Student: The target is a methyltransferase from Endozoicomonas, possibly just one domain of it: MAIIDILPSNLSGNVMELGCGWGHLIPMLREKYPDNKIEFWERSPIPATFTRVVYGIDVKRKDFFDANYSNAELIICYLFPDGMKRIETDIIPQLPKGCWVLTHTFSLSGRKPVQVIKADDLYKTPVYLYQIL

The starting binder is an antibody Fv: VH: EVQLQESGPSLVKPSQTLSLTCSVTGDSVDSNDWSWIRKFPGNKLEYMGYILYTGSTDYHPSLKSRISITRDTSKNQHYLQLSSVTTEDTATYYCANTRGDYWGEGTLVTVSA VL: DIVLTQSPATLSVTPGDSVSLSCRASQSVNKNLHWYQQKSHESPRLLIKYVSILESGIPSRFSGSGSGTDFTLSINSVETEDFGMYFCQQRFDGDRTFGGGTKLEIK

Predicted starting complex, target first:
């Protein structure tokens, strides 16, 4: 099952990818959400510069814990386990009710996912989908 | 337990560069996001900028032309440099993590001829 | 810059009183509003993050409320160790600013 198949449809708000890295999800997100504002955040300067040049997009390199989440409807993130704890304490409280959160590789420890899938890659990487209640 | 300690000169002459060191113990400097804050006479706090664990920096717009925040992972330290100082840069300088839950003790820097 | 206006500038109270400190933002900061305490000769101490979430080790007599532009720090039954400066901070949209502070002092 592909990540695109579990992502929610009919979003009117913002989509935010936290840690977009080398931009491997950008084409899929543009296809899925052609009319939504999509923000791409990458804090590492080399991957951010590569992604900006290769895909011709704005990549935000600032601290995404300070980002504007007031219109967020979908958050996509990939962080190490310690960073995932910080997502729970510092980002989740900022998210609007009904906002979707998709995590790649690592789960949120304080919540049950709505759905879990295995990505179609060499390692069958787990992908977790949550909704803020 | 994470501990932060500022060090550097307490007196700097106008037009010089103010250089401060934040020494980190109990955590690795490249495992966290670090910031500098200063408190002016009269209790006004100003957030100066940060360096993320990735090495990316961002600075307050009013300081951007003369501030630099850097780190040295081998010494487990991060640094503030503020060039072309004036008496208006007299303040107590703090290092902290960007979450704001760990702060150094602060160091008073006076800019005077 | 988003301006944070704290009021009152000084609040004189007797231990045991309950107080509220105001922080008003010049534009919405959503819930990205935080409170610090700074006692004499100490570094700032984070009390509350994201409006209402107490930091570990902070007494339950402290609480926070508000959203958007208007925020309140409440201290139920002030104790002698609570006297000092209180600052709000916003971190909204990559901008970080502090309020001017409220001094809580003994009457």
């Amino acid at each position: 099952m592909a990540i695109i198949d579990i992502l929610p449809s009919n979003l009117s708000g913002n989509v935010m990818e936290l840690g977009c890295g080398w931009g491997h999800l950008i084409p899929m997100l543009r296809e899925k959400y052609p009319d939504n504002k999509i923000e791409f955040w990458e804090r590492s300067p080399i991957p951010a510069t590569f992604t900006r040049v290769v895909y011709g997009i704005d990549v935000k390199r600032k601290d995404f814990f300070d980002a504007n989440y007031s219109n967020a409807e979908l958050i996509i993130c990939y962080l190490f386990p310690d960073g995932m704890k910080r997502i729970e304490t510092d980002i989740i409280p900022q998210l609007p009710k009904g906002c979707w959160v998709l995590t790649h590789t690592f789960s949120l420890s304080g919540r049950k996912p709505v759905q879990v899938i295995k990505a179609d890659d060499l390692y069958k990487t787990p992908v977790y989908l949550y909704q803020i209640l | 337990e994470v501990q932060l300690q500022e060090s550097g000169p307490s007196l700097v002459k106008p037009s010089q560069t103010l250089s401060l060191t934040c020494s980190v113990t109990g955590d690795s400097v490249d495992s966290n996001d670090w910031s500098w804050i200063r408190k002016f006479p009269g209790n006004k706090l100003e957030y100066m900028g940060y360096i993320l664990y990735t090495g990316s920096t961002d600075y307050h717009p009013s300081l951007k032309s003369r501030i630099s925040i850097t780190r040295d992972t081998s010494k487990n330290q991060h640094y503030l440099q503020l060039s072309s100082v004036t008496t208006e840069d007299t303040a107590t300088y703090y290092c902290a993590n960007t979450r704001g839950d760990y702060w150094g003790e602060g160091t008073l820097v006076t800019v005077s001829a | 810059d988003i301006v944070l206006t704290q009021s009152p500038a000084t609040l004189s109270v007797t231990p045991g009183d309950s107080v509220s400190l105001s922080c008003r933002a010049s534009q919405s900061v959503n819930k990205n509003l935080h409170w610090y305490q700074q006692k004499s000769h100490e570094s700032p101490r984070l009390l509350i993050k994201y409006v209402s979430i107490l930091e570990s080790g902070i007494p339950s007599r402290f609480s926070g409320s508000g959203s958007g532009t208007d925020f309140t720090l409440s201290i139920n039954s002030v104790e002698t160790e609570d006297f000092g400066m209180y600052f709000c901070q916003q971190r909204f949209d990559g901008d970080r600013t502090f309020g001017g502070g409220t001094k809580l002092e003994i009457k």

Tutor: Every structure and binding outcome here is a prediction from modeled complexes, not a measurement.

Student: The first design has heavy Y50E and light K31V, numbering sequentially along each chain. Is that predicted to be neutral for binding?

Tutor: No, it's highly detrimental, and the binder cannot be placed reliably. Heavy Y50 in CDR-H2 lies against the target's D63 and hydrogen-bonds to its backbone, while light K31 only grazes target P93. Glutamate may repel D63, but either substitution could be responsible.

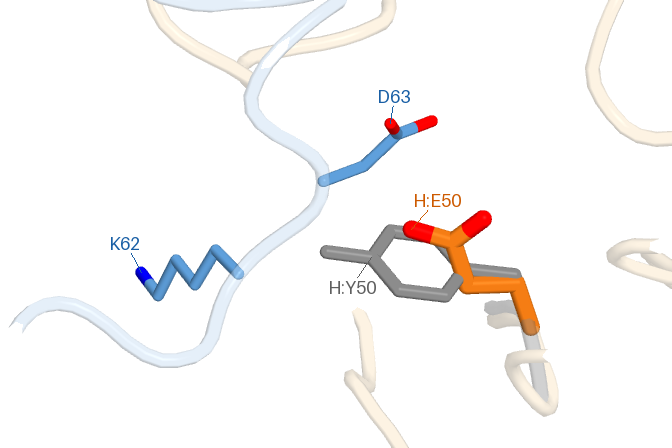
Heavy Y50E laid onto the earlier pose near target K62 and D63, with the old side chain gray, the new one orange and target residues blue. Each close-up shows one of several predicted models, with close polar atoms joined by dashes; the text counts only contacts that most of the models share.

Student: With heavy Y50R alone, is the predicted binder stronger or weaker than the parent sequence?

Tutor: Much weaker, again with no trustworthy pose. Arginine complements the charge of target D63, yet cannot replace tyrosine. The ring's fit and the backbone hydrogen bond probably matter more than charge here.

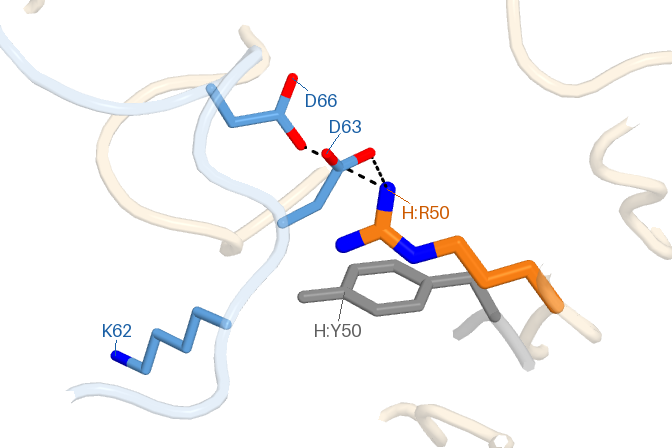
Heavy Y50R with target K62, D63 and D66.

Student: Can you tell me whether heavy Y53E with light K49Y improves or worsens predicted binding?

Tutor: It improves it, and this becomes the parent sequence. In CDR-H2, heavy 53 goes from resting against the target's R43 to forming a salt bridge with it. Light 49, a framework position, goes from brushing target T89 and D90 to packing against T89. Nearby, light Y50 gains a hydrogen bond to target Q94, though heavy R99 stops packing against target R86. Either substitution could supply the benefit.

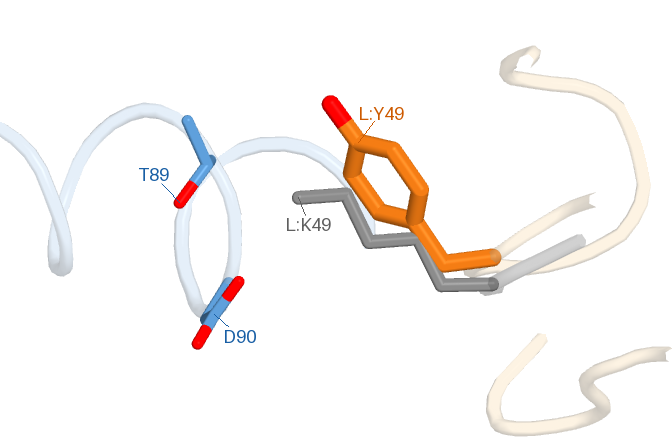
Light K49Y with target T89 and D90.

Student: Is light Y50T a neutral change in the model?

Tutor: Yes, roughly, and the parent sequence stays. This CDR-L2 tyrosine covers the target's D90, P93 and Q94, hydrogen-bonding to Q94 and the D90 backbone. Threonine retains only the P93 contact. Light N32 also trades its hydrogen bond to Q94 for packing, and heavy R99 settles against target R86 again. The contacts don't really explain why so much loss costs so little.

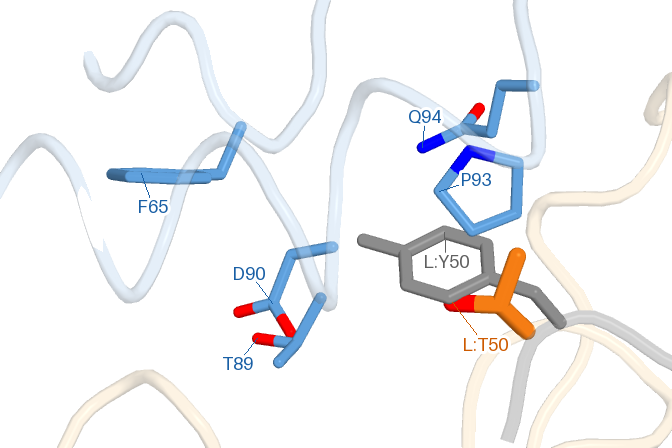
Light Y50T with target F65, T89, D90, P93 and Q94.

Student: Which better describes light R91K with light D93F: a stronger predicted binder or a weaker one?

Tutor: A far weaker one, with no dependable pose. Both are in CDR-L3. Light R91 scarcely reaches the target's D66, while light D93 pairs backbone to backbone with D66 and rests against target N68. A bulky ring might disturb that pairing, but the two effects can't be separated.

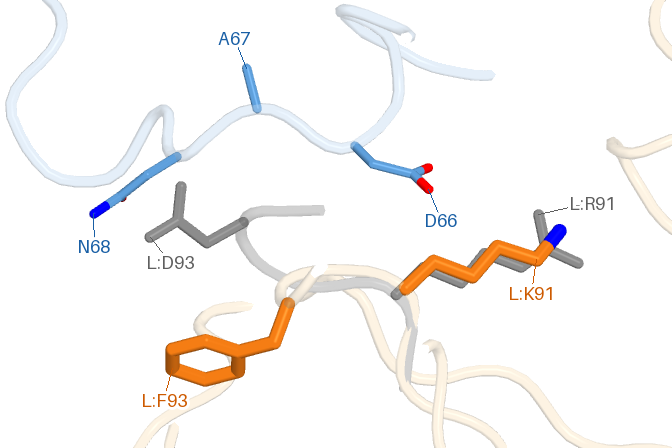
Light D93F and R91K laid onto the earlier pose near target D66, A67 and N68.

Student: Do heavy D33N and heavy E53Y together improve or worsen modeled binding?

Tutor: They worsen it greatly, leaving the pose uncertain. Heavy D33 in CDR-H1 forms salt bridges with the target's R43 and R86, and heavy E53 also pairs with R43. Both charges disappear. Since the starting design manages with tyrosine at heavy 53, I suspect D33N more.

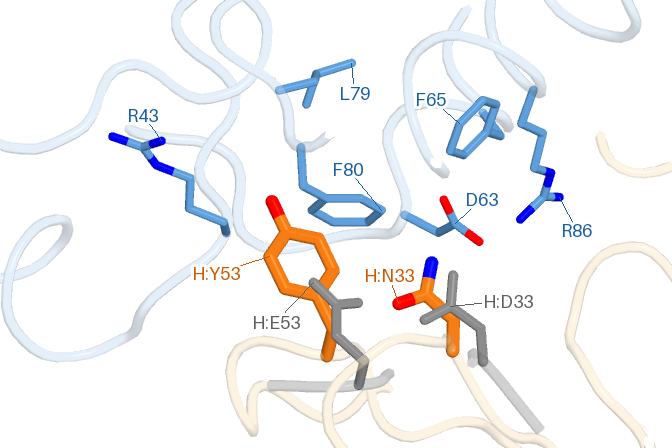
Heavy D33N and E53Y with target residues including R43, D63 and R86.

Student: Is heavy T98K expected to leave binding unchanged?

Tutor: No, it's detrimental. This CDR-H3 threonine hardly meets the target's D63 and R86. Lysine reaches in to form salt bridges with target D63 and D66, but heavy Y50 loses its hold on D63, and heavy D33 its bridge to R86. The longer side chain seems to displace more useful contacts than it adds.

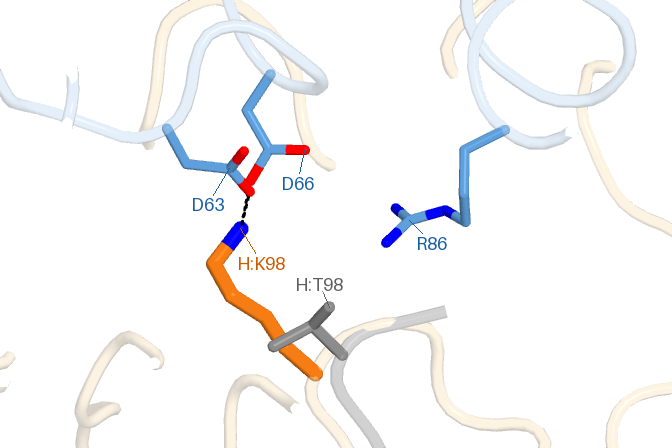
Heavy T98K with target D63, D66 and R86.

Student: Does heavy D33Y give a stronger or a weaker binder in the prediction?

Tutor: A much weaker one, without a credible pose. Tyrosine cannot make aspartate's salt bridges to the target's R43 and R86, and it is much bulkier. Along with the asparagine design, this suggests the position needs its negative charge, even with target D63 close by.

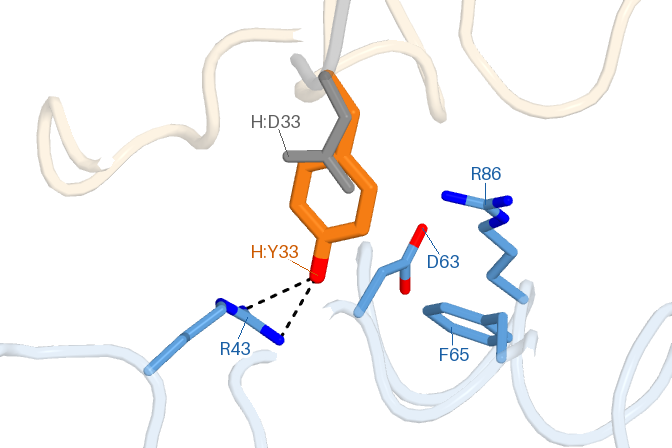
Heavy D33Y with target R43, D63, F65 and R86.

Student: Can you tell me what heavy E53D does to predicted binding?

Tutor: It improves it, so the substitution is carried forward. Both acids form a salt bridge with the target's R43, so the contacts alone don't explain the gain. Perhaps the shorter side chain gives up less flexibility to make the same pairing.

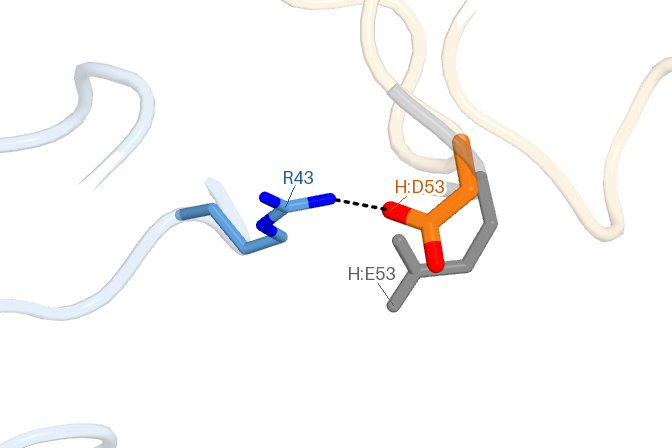
Heavy E53D with target R43.

Student: Is heavy S56Y neutral as far as modeled binding goes?

Tutor: No, it's beneficial, and joins the parent sequence. In CDR-H2, the serine hydrogen-bonds to the target's R61 and the backbone of R43. Tyrosine gives up those bonds and lies against target R61 and K62. An aromatic ring suits long basic side chains, so that broader contact plausibly outweighs the loss.

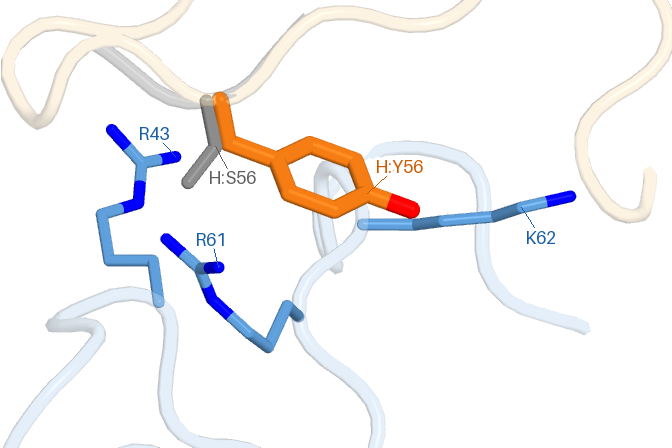
Heavy S56Y with target R43, R61 and K62.

Student: Which describes the heavy T98M variant: stronger or weaker predicted binding?

Tutor: Far weaker. Methionine presses against the target's D63, which threonine only skims, and heavy R99 is no longer close to target R86. Those changes don't explain so large a drop. Still, lysine and methionine are both long, so space may be limited here.

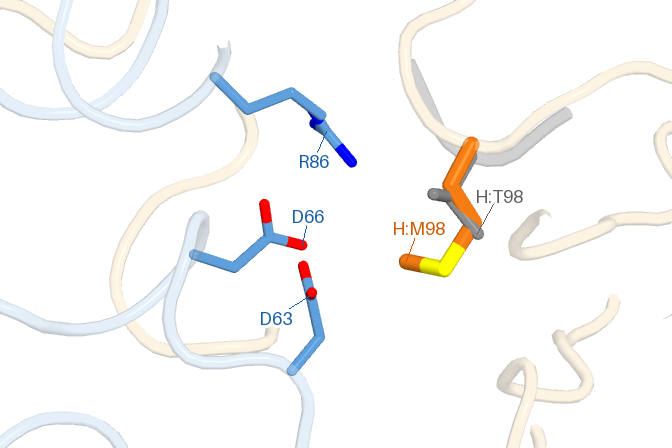
Heavy T98M with target D63, D66 and R86.

Student: Would heavy Y56E with light D93G improve or worsen computed binding?

Tutor: Worsen it sharply. Heavy E56 makes a salt bridge with the target's R61, but the ring's packing against R61 and K62 is gone. Light G93 keeps the backbone hydrogen bond to target D66 while losing contact with N68, and glycine may loosen the loop. Either loss could account for it.

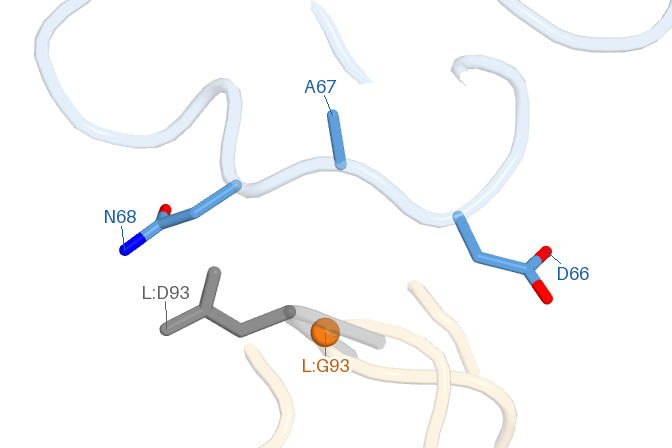
Light D93G with target D66, A67 and N68.

Student: Is light N30L predicted to be a neutral substitution?

Tutor: No, it's detrimental. In the parent sequence, this CDR-L1 asparagine hydrogen-bonds to the backbone of the target's Q94. Leucine cannot, and sits against target S70 instead. A hydrophobic side chain seems a poor match for this polar patch.

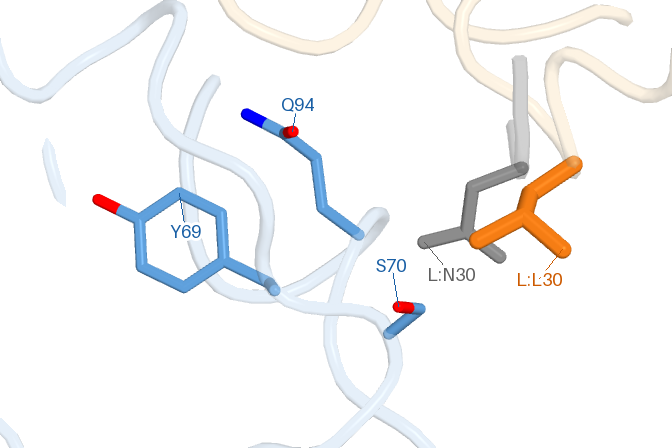
Light N30L with target Y69, S70 and Q94.

Student: With heavy D53Y and heavy Y56E, should we expect a stronger binder or a weaker one?

Tutor: A far weaker one is predicted. Heavy 53 trades its salt bridge with the target's R43 for packing. Heavy E56 still touches target R61 and forms salt bridges with R61 and K62, and heavy L52 gains contact with K62. These additions evidently don't compensate. Both designs containing heavy Y56E fare badly, though neither isolates it.

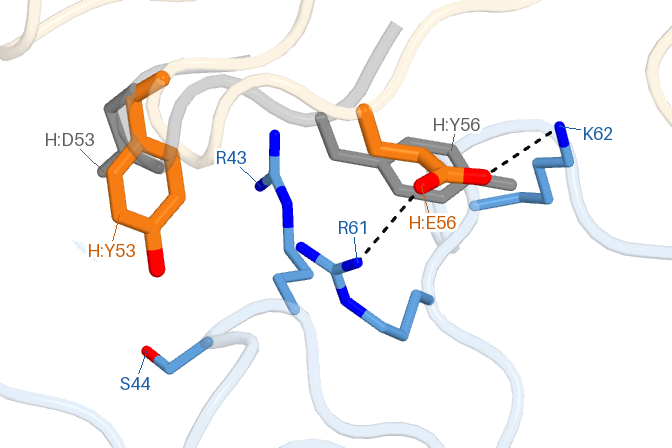
Heavy Y56E and D53Y with target R43, S44, R61 and K62.

Student: Can you tell me whether light N32T with light Y49R helps or hurts in the model?

Tutor: It improves predicted binding, and both are kept. Light 32 in CDR-L1 loses its hydrogen bond to the target's Q94 and now barely reaches it. Light Y49 only brushes target T89 and D90 by this stage, whereas arginine hydrogen-bonds to the T89 backbone and forms a salt bridge with D90. Heavy R99 also packs against D90. The arginine is the likelier contributor, but it isn't tested alone.

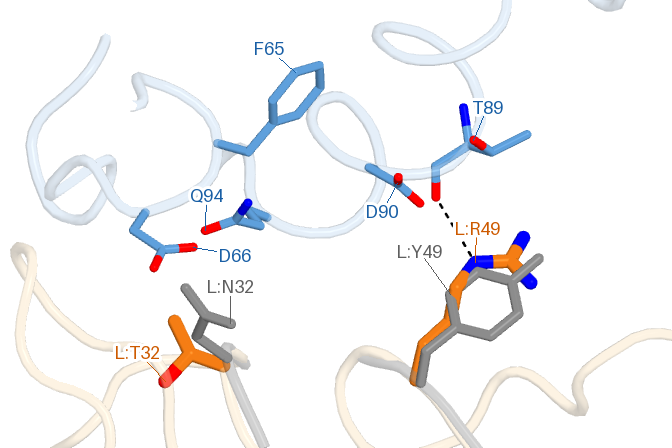
Light Y49R and N32T with target F65, D66, T89, D90 and Q94.

Student: Is heavy Y50R with light D93Y neutral for predicted binding?

Tutor: No, it's highly detrimental, and no reliable pose emerges. It replaces the tyrosine holding the target's D63 and the aspartate beside target D66 and N68. Heavy Y50R is very damaging by itself in the earlier design, so this says little about light D93Y.

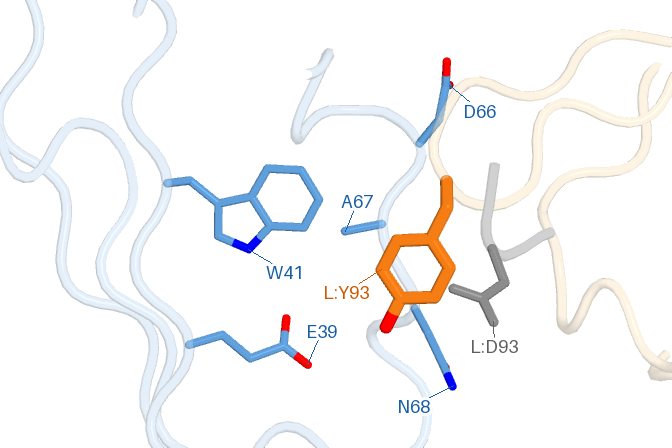
Light D93Y with target residues including D66, A67 and N68.

Student: Which design is best overall?

Tutor: The one carrying heavy Y53D and S56Y and light N32T and K49R, relative to the start. It is predicted to bind far better, with a confidently modeled interface: VH: EVQLQESGPSLVKPSQTLSLTCSVTGDSVDSNDWSWIRKFPGNKLEYMGYILDTGYTDYHPSLKSRISITRDTSKNQHYLQLSSVTTEDTATYYCANTRGDYWGEGTLVTVSA VL: DIVLTQSPATLSVTPGDSVSLSCRASQSVNKTLHWYQQKSHESPRLLIRYVSILESGIPSRFSGSGSGTDFTLSINSVETEDFGMYFCQQRFDGDRTFGGGTKLEIK

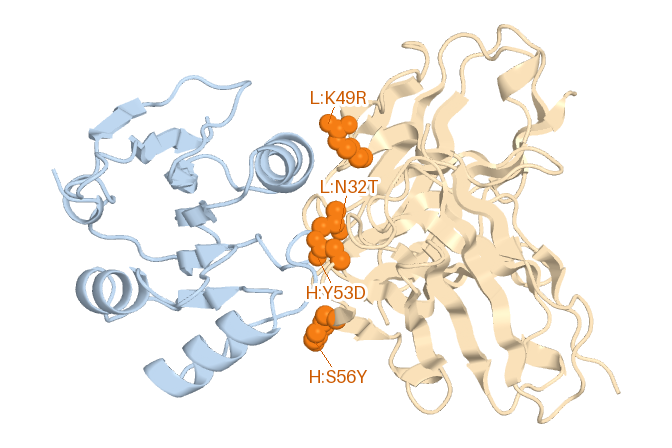
The final complex, with the target pale blue, the binder pale orange and side chains that differ from the start as orange spheres.

Student: So what does this target want from a binder?

Tutor: The predictions favor aspartates at heavy 33 and 53 facing the target's R43, tyrosine at heavy 50 against D63, and tyrosine at heavy 56 across R61 and K62. Around target T89 and D90, they favor arginine at light 49, tested only alongside light T32. Light 30 prefers asparagine to leucine, while light 50 tolerates threonine.

Other modeled supports include salt bridges from heavy D58 to target K62, heavy R99 to target D90 and light R96 to target D66, plus the backbone pairing of light 93 and 94 with D66. Keeping light D93 is prudent, though it never changes alone.

The predictions argue against long side chains at heavy 98, charged ones at heavy 50, losing the acid at heavy 33 and, less certainly, glutamate at heavy 56. A new salt bridge appears worthwhile only when it preserves the packing and hydrogen bonds around it.